Biochemist: Which surface of the target does this nanobody cover?

Structural biologist: A mostly helical face of a TusA family sulfurtransferase from Thiomicrospira, with a hydrophobic patch bordered by charged side chains. The structures, and the effect of every change, are computed predictions rather than measurements.

Biochemist: Here are the sequences, numbered straight along each chain without an antibody scheme.

Target: MFEVDLRGLVCPMPLIRLKKVLVEQRDVAEFKLLLSDRGALKDVPAFCHQAGLDAEVSKDEETLIIWVKRRQNTIEQDKI

Starting nanobody: EVQLVESGGGLVQPGGSLRLSCAASGRDFSSDDVGWFRQAPGQEREFVALIFVDIGYMDYSDSAKGRFTISRDNAKNTVYLQMNSLKPEDTGVYFCAAFDFEPEEDLYWGQGTQVTVSS

This is the structural model for those sequences.
């Protein structure tokens, strides 16, 4: 599990940072995103769907969390 | 010497259309994530649209969705913003920006192009 703190960032920066982390961390299967911008609740899952990644929205107290997971049946070269 | 140059702005009536261009020199734009931003007088610069280099994912602000389309032509080293159904609220200076995340997240801005929507 790799934690990515994106709190304080507003559109489009959470997506830009997530993409950078995905590219740099090809061997990591699961990412925990910490967010404060509610716009990311639509943007991140939409990006993940197009990128071949799973996204699951949750909430831990007052923090918005999105879990991003690389798909098991994806060859190591998923789209990102 | 990275230079981003926006063009295509102008005066247009409400309901009209404009196509903005962002051309780059001194940099291979085909490896950048690119965004459009706008700024009205007395306002902060706001996000309009984004296109990723990788999977071609596109994102839009709420005000742009359904009316604006971002696109990329790598052969011309150019990114476009097609703006339809323009409203007076769309008036402002439009900037393109390139996000360079190697080795850091640097942001390069153009000089801007004026868009004015008025009867």
């Amino acid at each position: 599990m790799f934690e990515v703190d994106l709190r304080g960032l507003v559109c489009p920066m959470p997506l830009i940072r997530l993409k950078k982390v995905l590219v740099e961390q090809r061997d990591v299967a699961e990412f925990k995103l910490l967010l404060s911008d509610r716009g990311a609740l639509k943007d991140v899952p939409a990006f993940c769907h197009q990128a071949g990644l799973d996204a699951e929205v949750s909430k831990d107290e007052e923090t918005l969390i999105i879990w991003v997971k690389r798909r098991q049946n994806t060859i190591e070269q998923d789209k990102i | 010497e990275v230079q981003l140059v926006e063009s295509g702005g102008g005066l247009v009536q409400p309901g009209g259309s404009l196509r903005l261009s962002c051309a780059a020199s001194g940099r291979d734009f085909s490896s950048d994530d690119v965004g459009w931003f706008r700024q009205a007088p007395g306002q902060e610069r706001e996000f309009v649209a984004l296109i990723f280099v990788d999977i071609g994912y596109m994102d839009y602000s709420d005000s742009a969705k359904g009316r604006f389309t971002i696109s990329r032509d790598n052969a011309k080293n150019t990114v476009y913003l097609q703006m339809n159904s323009l409203k007076p609220e769309d008036t402002g200076v439009y900037f393109c920006a390139a996000f360079d995340f190697e080795p850091e997240e640097d942001l390069y801005w153009g000089q801007g192009t004026q868009v004015t929507v008025s009867s």

The first design changes the binder's Ile55 to Glu and Pro103 to Asp. Ile55, in CDR2, rests against the target's Phe47, Gln50, Ala51, Lys79 and Ile80, while Pro103, in CDR3, grazes its Lys20. Is this predicted to bind less well than the parent sequence?

Structural biologist: Yes, less well. Glu55 only brushes Gln50, and Asp103 finds no steady partner. A carboxylate probably suits that largely nonpolar site poorly, though either change could contribute.

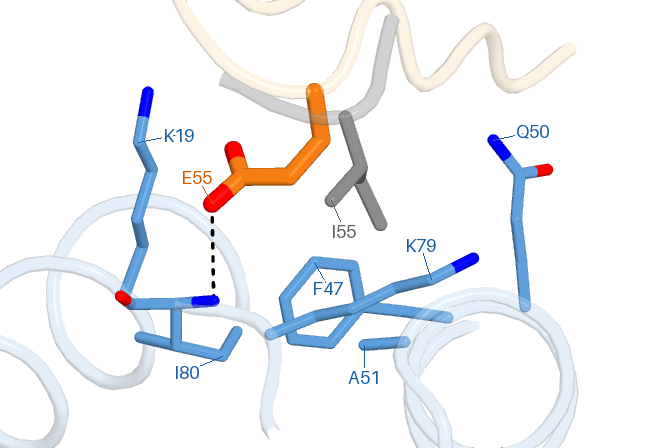
Ile55 to Glu near the target's Phe47, Gln50 and Ala51, with the old side chain gray, the new one orange and target residues blue. The close-ups each come from a single predicted structure, whose polar contacts are dashed; the text counts only contacts that most of the models share.

Biochemist: Is changing Asp33 to Ser, Phe52 to Leu and Ile55 to Ser a predicted gain in affinity? Asp33, in CDR1, forms a salt bridge with the target's Lys19, and Phe52, in CDR2, nestles among its Leu15, Ile16, Lys19 and Phe47.

Structural biologist: No, predicted affinity falls. The binder sits differently, with Leu52 against the target's Lys20 and Val23, and the Asp33 bridge is gone. The smaller side chains may fail to hold the original pose.

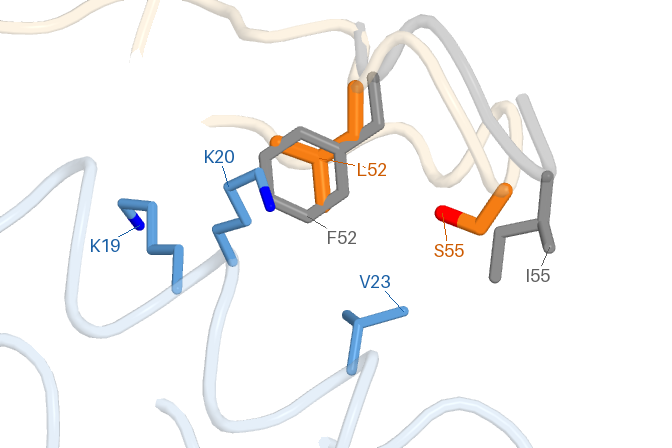
Phe52 to Leu and Ile55 to Ser near the target's Lys19, Lys20 and Val23, with the old binder laid onto the new pose.

Biochemist: Now Phe52 to Leu, Tyr57 to Asn and Phe99 to Asp. Tyr57, in CDR2, covers the target's Leu15, Ala46, Phe47 and Gln50 and hydrogen-bonds to its Asp43 backbone. Phe99, in CDR3, touches its Ile16. Is modelled binding worse?

Structural biologist: Yes, far worse, and no reliable pose emerges. Removing three aromatic rings together probably strips away too much hydrophobic contact.

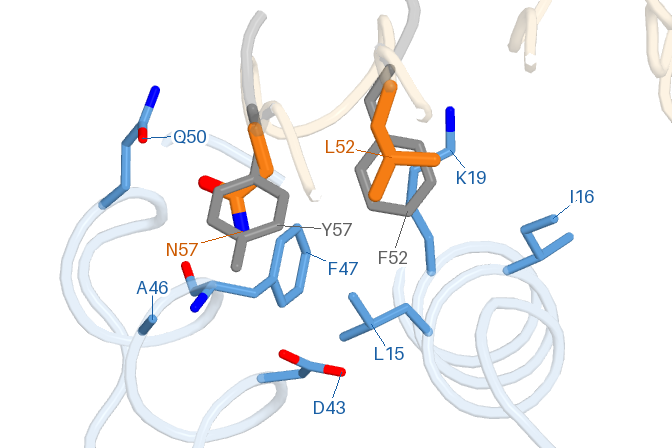
Tyr57 to Asn and Phe52 to Leu near the target's Leu15 and Phe47, with the variant laid onto the earlier pose.

Biochemist: Do Phe52 to Asp, Phe101 to Trp and Pro103 to Gly strengthen or weaken the modelled complex? Phe101, in CDR3, lies against the target's Lys19 and Lys20.

Structural biologist: They weaken it. Asp52 bridges to Lys19 but loses the target's Leu15, Ile16 and Phe47, and Trp101 keeps only Lys20. The salt bridge seemingly cannot repay the lost packing.

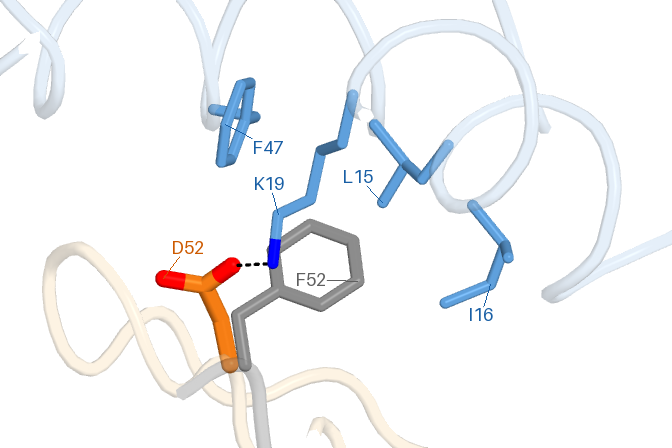
Phe52 to Asp beside the target's Leu15, Ile16, Lys19 and Phe47.

Biochemist: Glu104, in CDR3, just skims the target's Lys20. Would you expect Glu104 to Leu to help the binder engage?

Structural biologist: No, predicted engagement is about the same, so Glu stays. Leu104 lies against the target's Arg17 and Lys20, while the binder's Tyr57 loses its hydrogen bond. These may offset each other, or both matter little.

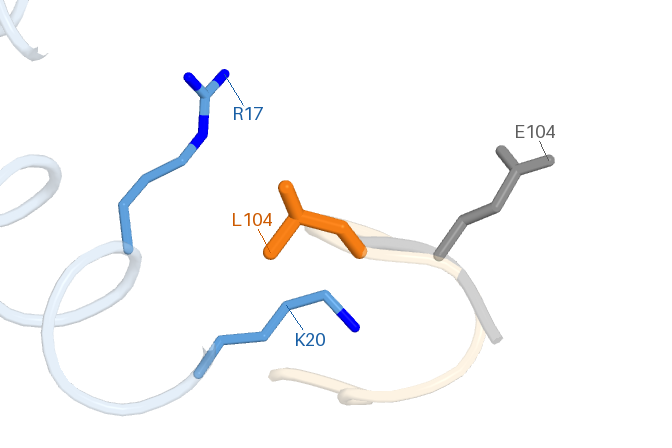
Glu104 to Leu beside the target's Arg17 and Lys20.

Biochemist: Take the rings over the target's Leu15, Ile16 and Phe47: Phe52 to Gly, Tyr57 to Lys and Phe99 to Val. Is this expected to bind less well?

Structural biologist: Yes, much less well, with no dependable placement of the binder. Glycine presumably leaves a hole, and lysine brings charge to a nonpolar surface.

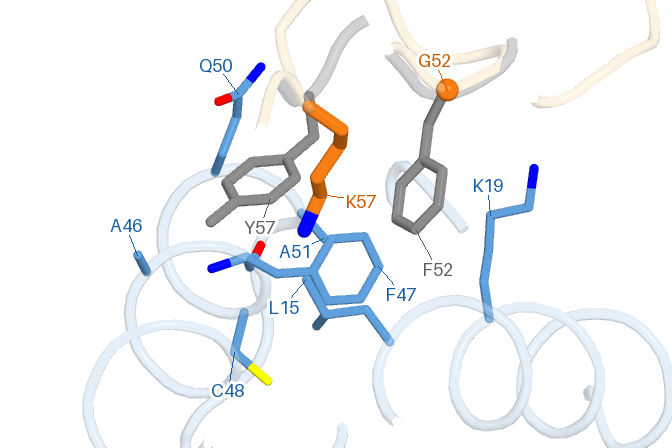
Tyr57 to Lys and Phe52 to Gly near the target's Leu15, Ala46 and Phe47, with the variant laid onto the earlier pose.

Biochemist: Asp100, in CDR3, has no lasting target contact. Is Asp100 to Ser a predicted gain in affinity?

Structural biologist: No, predicted affinity is essentially unchanged, and Asp stays. Serine makes no steady contact either, which probably explains it.

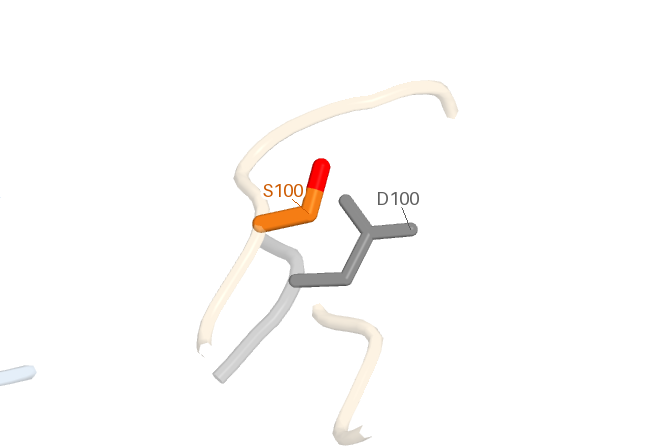
Asp100 to Ser, with no target residue close enough to be drawn.

Biochemist: What about Ser30 to Gly and Tyr57 to Phe? Ser30, in CDR1, has no steady partner, and Tyr57 uses its hydroxyl to reach the target's Asp43 backbone. Is modelled binding worse?

Structural biologist: No, it's better, and this becomes the parent sequence. Phe57 keeps the ring's contacts without the hydrogen bond, and Gly30 makes no steady contact. The ring seems to matter more than the hydroxyl, but the contacts don't explain the gain or show which change supplies it.

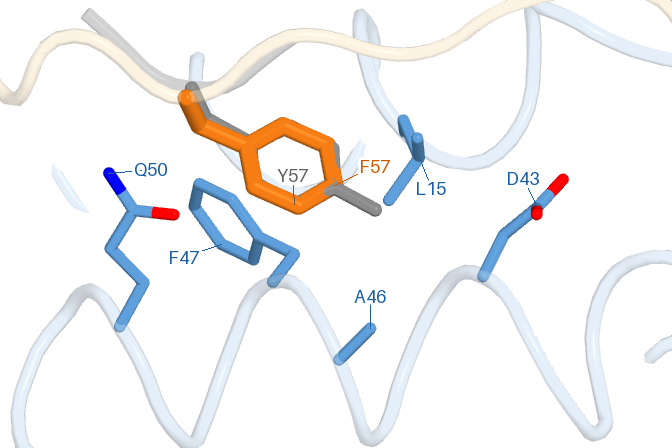
Tyr57 to Phe among the target's Leu15, Asp43, Ala46, Phe47 and Gln50.

Biochemist: Next come Phe52 to Tyr, Phe57 to His and Glu105 to Tyr. Both phenylalanines touch the target's Leu15 and Phe47, and Glu105, in CDR3, bridges to its Arg17. Is the predicted complex stronger or weaker?

Structural biologist: Far weaker, with no trustworthy pose. More polar rings may suit the hydrophobic patch badly, and the salt bridge is forfeited too.

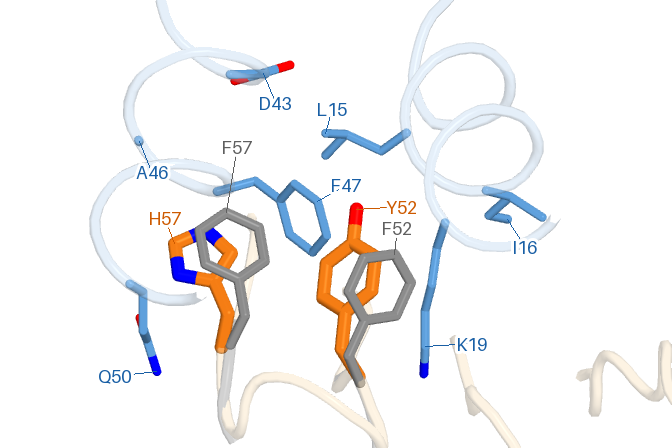
Phe52 to Tyr and Phe57 to His near the target's Leu15 and Phe47, with the variant laid onto the earlier pose.

Biochemist: Would you expect Phe52 to Tyr alone to help, amid the target's Leu15, Ile16, Lys19 and Phe47?

Structural biologist: No, it should hinder engagement greatly. Tyr52 touches the same residues, so the contacts don't reveal why. My inference is that this site cannot comfortably fit a hydroxyl or satisfy its hydrogen bonding.

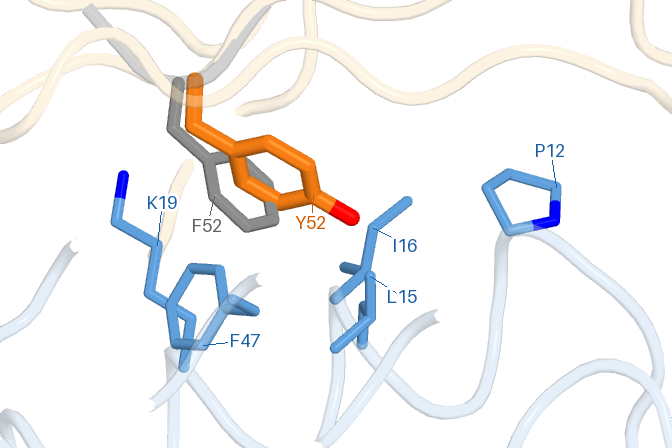
Phe52 to Tyr among the target's Pro12, Leu15, Ile16, Lys19 and Phe47.

Biochemist: Consider Gly56 to His, Glu104 to Gln and Glu105 to Gln. The backbone of Gly56, in CDR2, hydrogen-bonds to the target's Gln50, and the glutamates face its Lys20 and Arg17. Is this predicted to bind less well?

Structural biologist: Yes, less well. Binder positions 55 and 56 both lose their backbone hydrogen bonds to Gln50, and Gln105 lets go of Arg17. Histidine may distort the loop, and neutral amides probably attract the basic helix less.

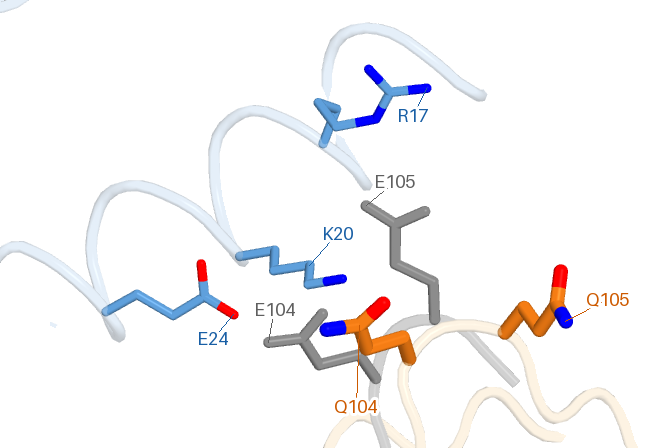
Glu105 to Gln and Glu104 to Gln near the target's Arg17, Lys20 and Glu24.

Biochemist: Is Leu50 to Val with Phe57 to Tyr a predicted gain in affinity? Leu50, in CDR2, touches the target's Ile16, and Phe57 covers its Leu15 and Phe47.

Structural biologist: No, predicted affinity holds about level, so the parent sequence stands. Val50 touches the target's Pro12 instead, and Tyr57 packs as Phe does. Position 57 apparently accepts either ring.

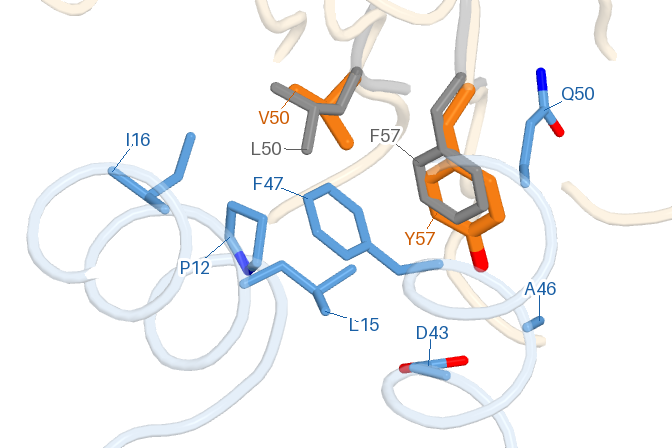
Phe57 to Tyr and Leu50 to Val near the target's Pro12, Leu15, Ile16 and Phe47.

Biochemist: Asp59, in CDR2, touches the target's Leu15 and sits close to its Asp43. Is Asp59 to Arg worse in the prediction?

Structural biologist: No, it's better, and Arg59 is carried forward. It forms a salt bridge with Asp43 and lies along the target's Cys11 and Leu15. This lone change likely works by turning repulsion into attraction.

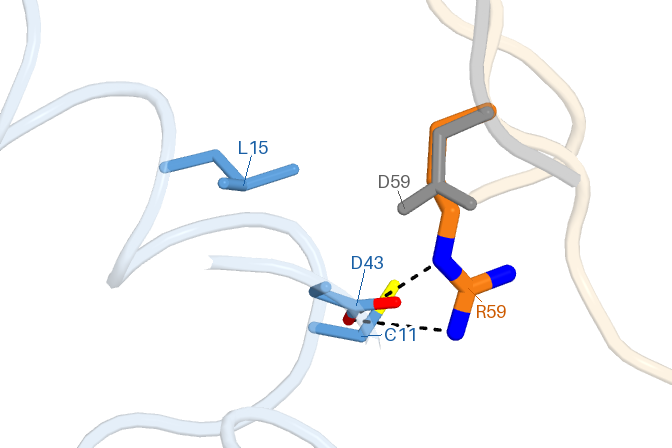
Asp59 to Arg beside the target's Cys11, Leu15 and Asp43.

Biochemist: Glu104 still grazes the target's Lys20. In this parent sequence, does Glu104 to Leu strengthen or weaken the modelled complex?

Structural biologist: It does neither, and Glu remains. Leu104 finds no steady partner here, and the binder's Phe101 slips off Lys20. Position 104 seems peripheral.

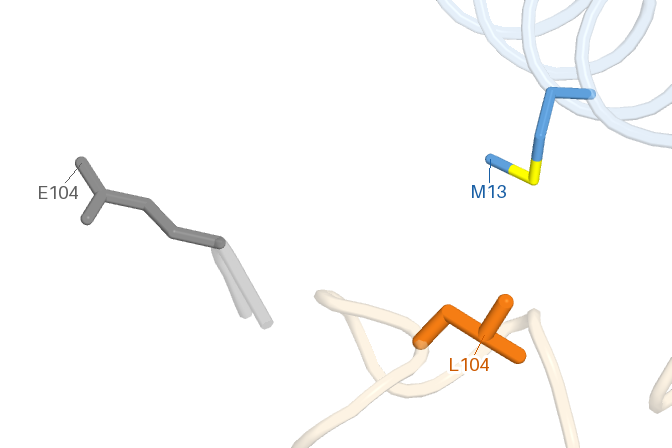
Glu104 to Leu with the target's Met13, the old binder laid onto the new pose.

Biochemist: Would you expect Asp33 to Gln, Ile55 to Thr and Phe101 to Leu to help? Asp33 and Phe101 both meet the target's Lys19, and Ile55 rests on its Phe47, Gln50 and Ala51.

Structural biologist: No, they should hinder engagement badly. Gln33 moves to the target's Ile16, Thr55 only brushes Lys19 and Gln50, and Leu101 holds just Lys20. Losing a salt bridge and hydrophobic packing together is the likely cause.

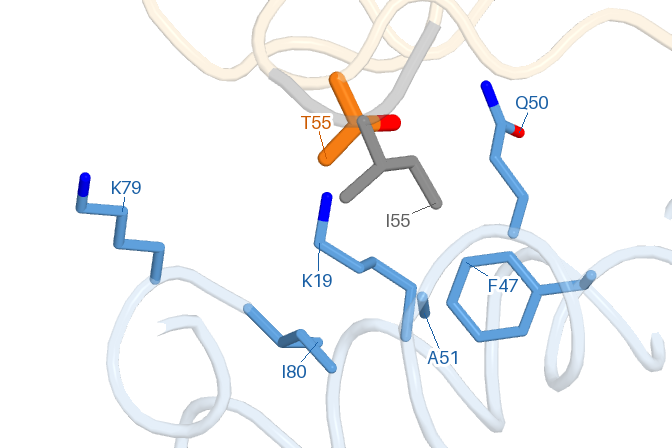
Ile55 to Thr near the target's Lys19, Phe47, Gln50 and Ala51.

Biochemist: Now Val34 to His in CDR1, Pro103 to Ser and Glu104 to Leu. Val34 and Pro103 have no steady contacts here, and Glu104 skims the target's Lys20. Is this predicted to bind less well?

Structural biologist: No, it binds better in the prediction, and all three are kept. The Ser103 backbone hydrogen-bonds to Lys20, and the binder's Asp106 gains the target's Met13 and Arg17. His34 has no steady contact, and Leu104 hardly any. Replacing proline may let CDR3 settle against the helix, but neither that change nor His34 is isolated.

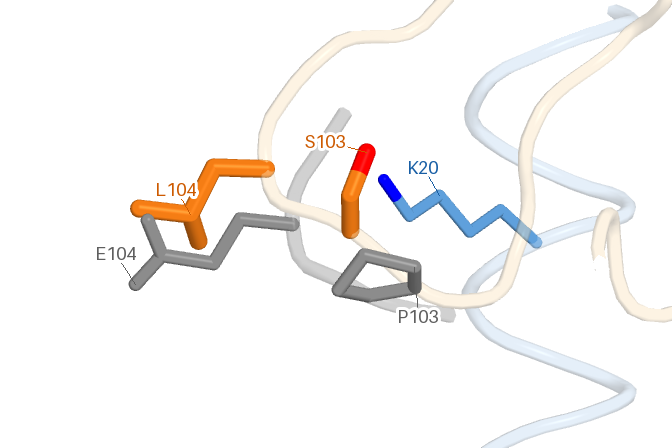
Pro103 to Ser and Glu104 to Leu near the target's Lys20, with the old binder laid onto the new pose.

Biochemist: Which design is best overall?

Structural biologist: That last one, with a confidently modelled interface and far better predicted binding than the start. It carries Gly30, His34, Phe57, Arg59, Ser103 and Leu104.

Final nanobody: EVQLVESGGGLVQPGGSLRLSCAASGRDFGSDDHGWFRQAPGQEREFVALIFVDIGFMRYSDSAKGRFTISRDNAKNTVYLQMNSLKPEDTGVYFCAAFDFESLEDLYWGQGTQVTVSS

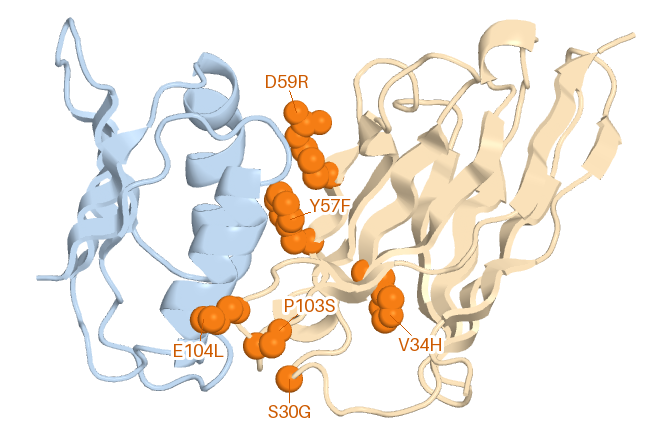
The whole final complex, with the target pale blue, the binder pale orange and side chains that differ from the start as orange spheres.

Biochemist: So what does this target want from a binder?

Structural biologist: The predictions favor a hydrophobic center over the target's Leu15, Ile16 and Phe47, supplied by the binder's Phe52, Ile55, Phe99 and either Phe or Tyr at 57. The binder's framework Phe37 and Phe47 cover the target's Pro12.

Around that, they favor complementary charges: the binder's Arg59 opposite the target's Asp43, Asp33 and Asp54 opposite Lys19, and an acidic CDR3 facing Arg17 and Lys20. In the best model, the binder's Asp106 bridges both, Phe101 lies across Lys19 and Lys20, and the CDR3 backbone hydrogen-bonds to Lys20.

They disfavor Tyr at 52 and an acid facing the target's Asp43. On the weaker evidence of combined changes, they also argue against replacing Gly56, removing the salt bridges, or making the central side chains smaller or more polar.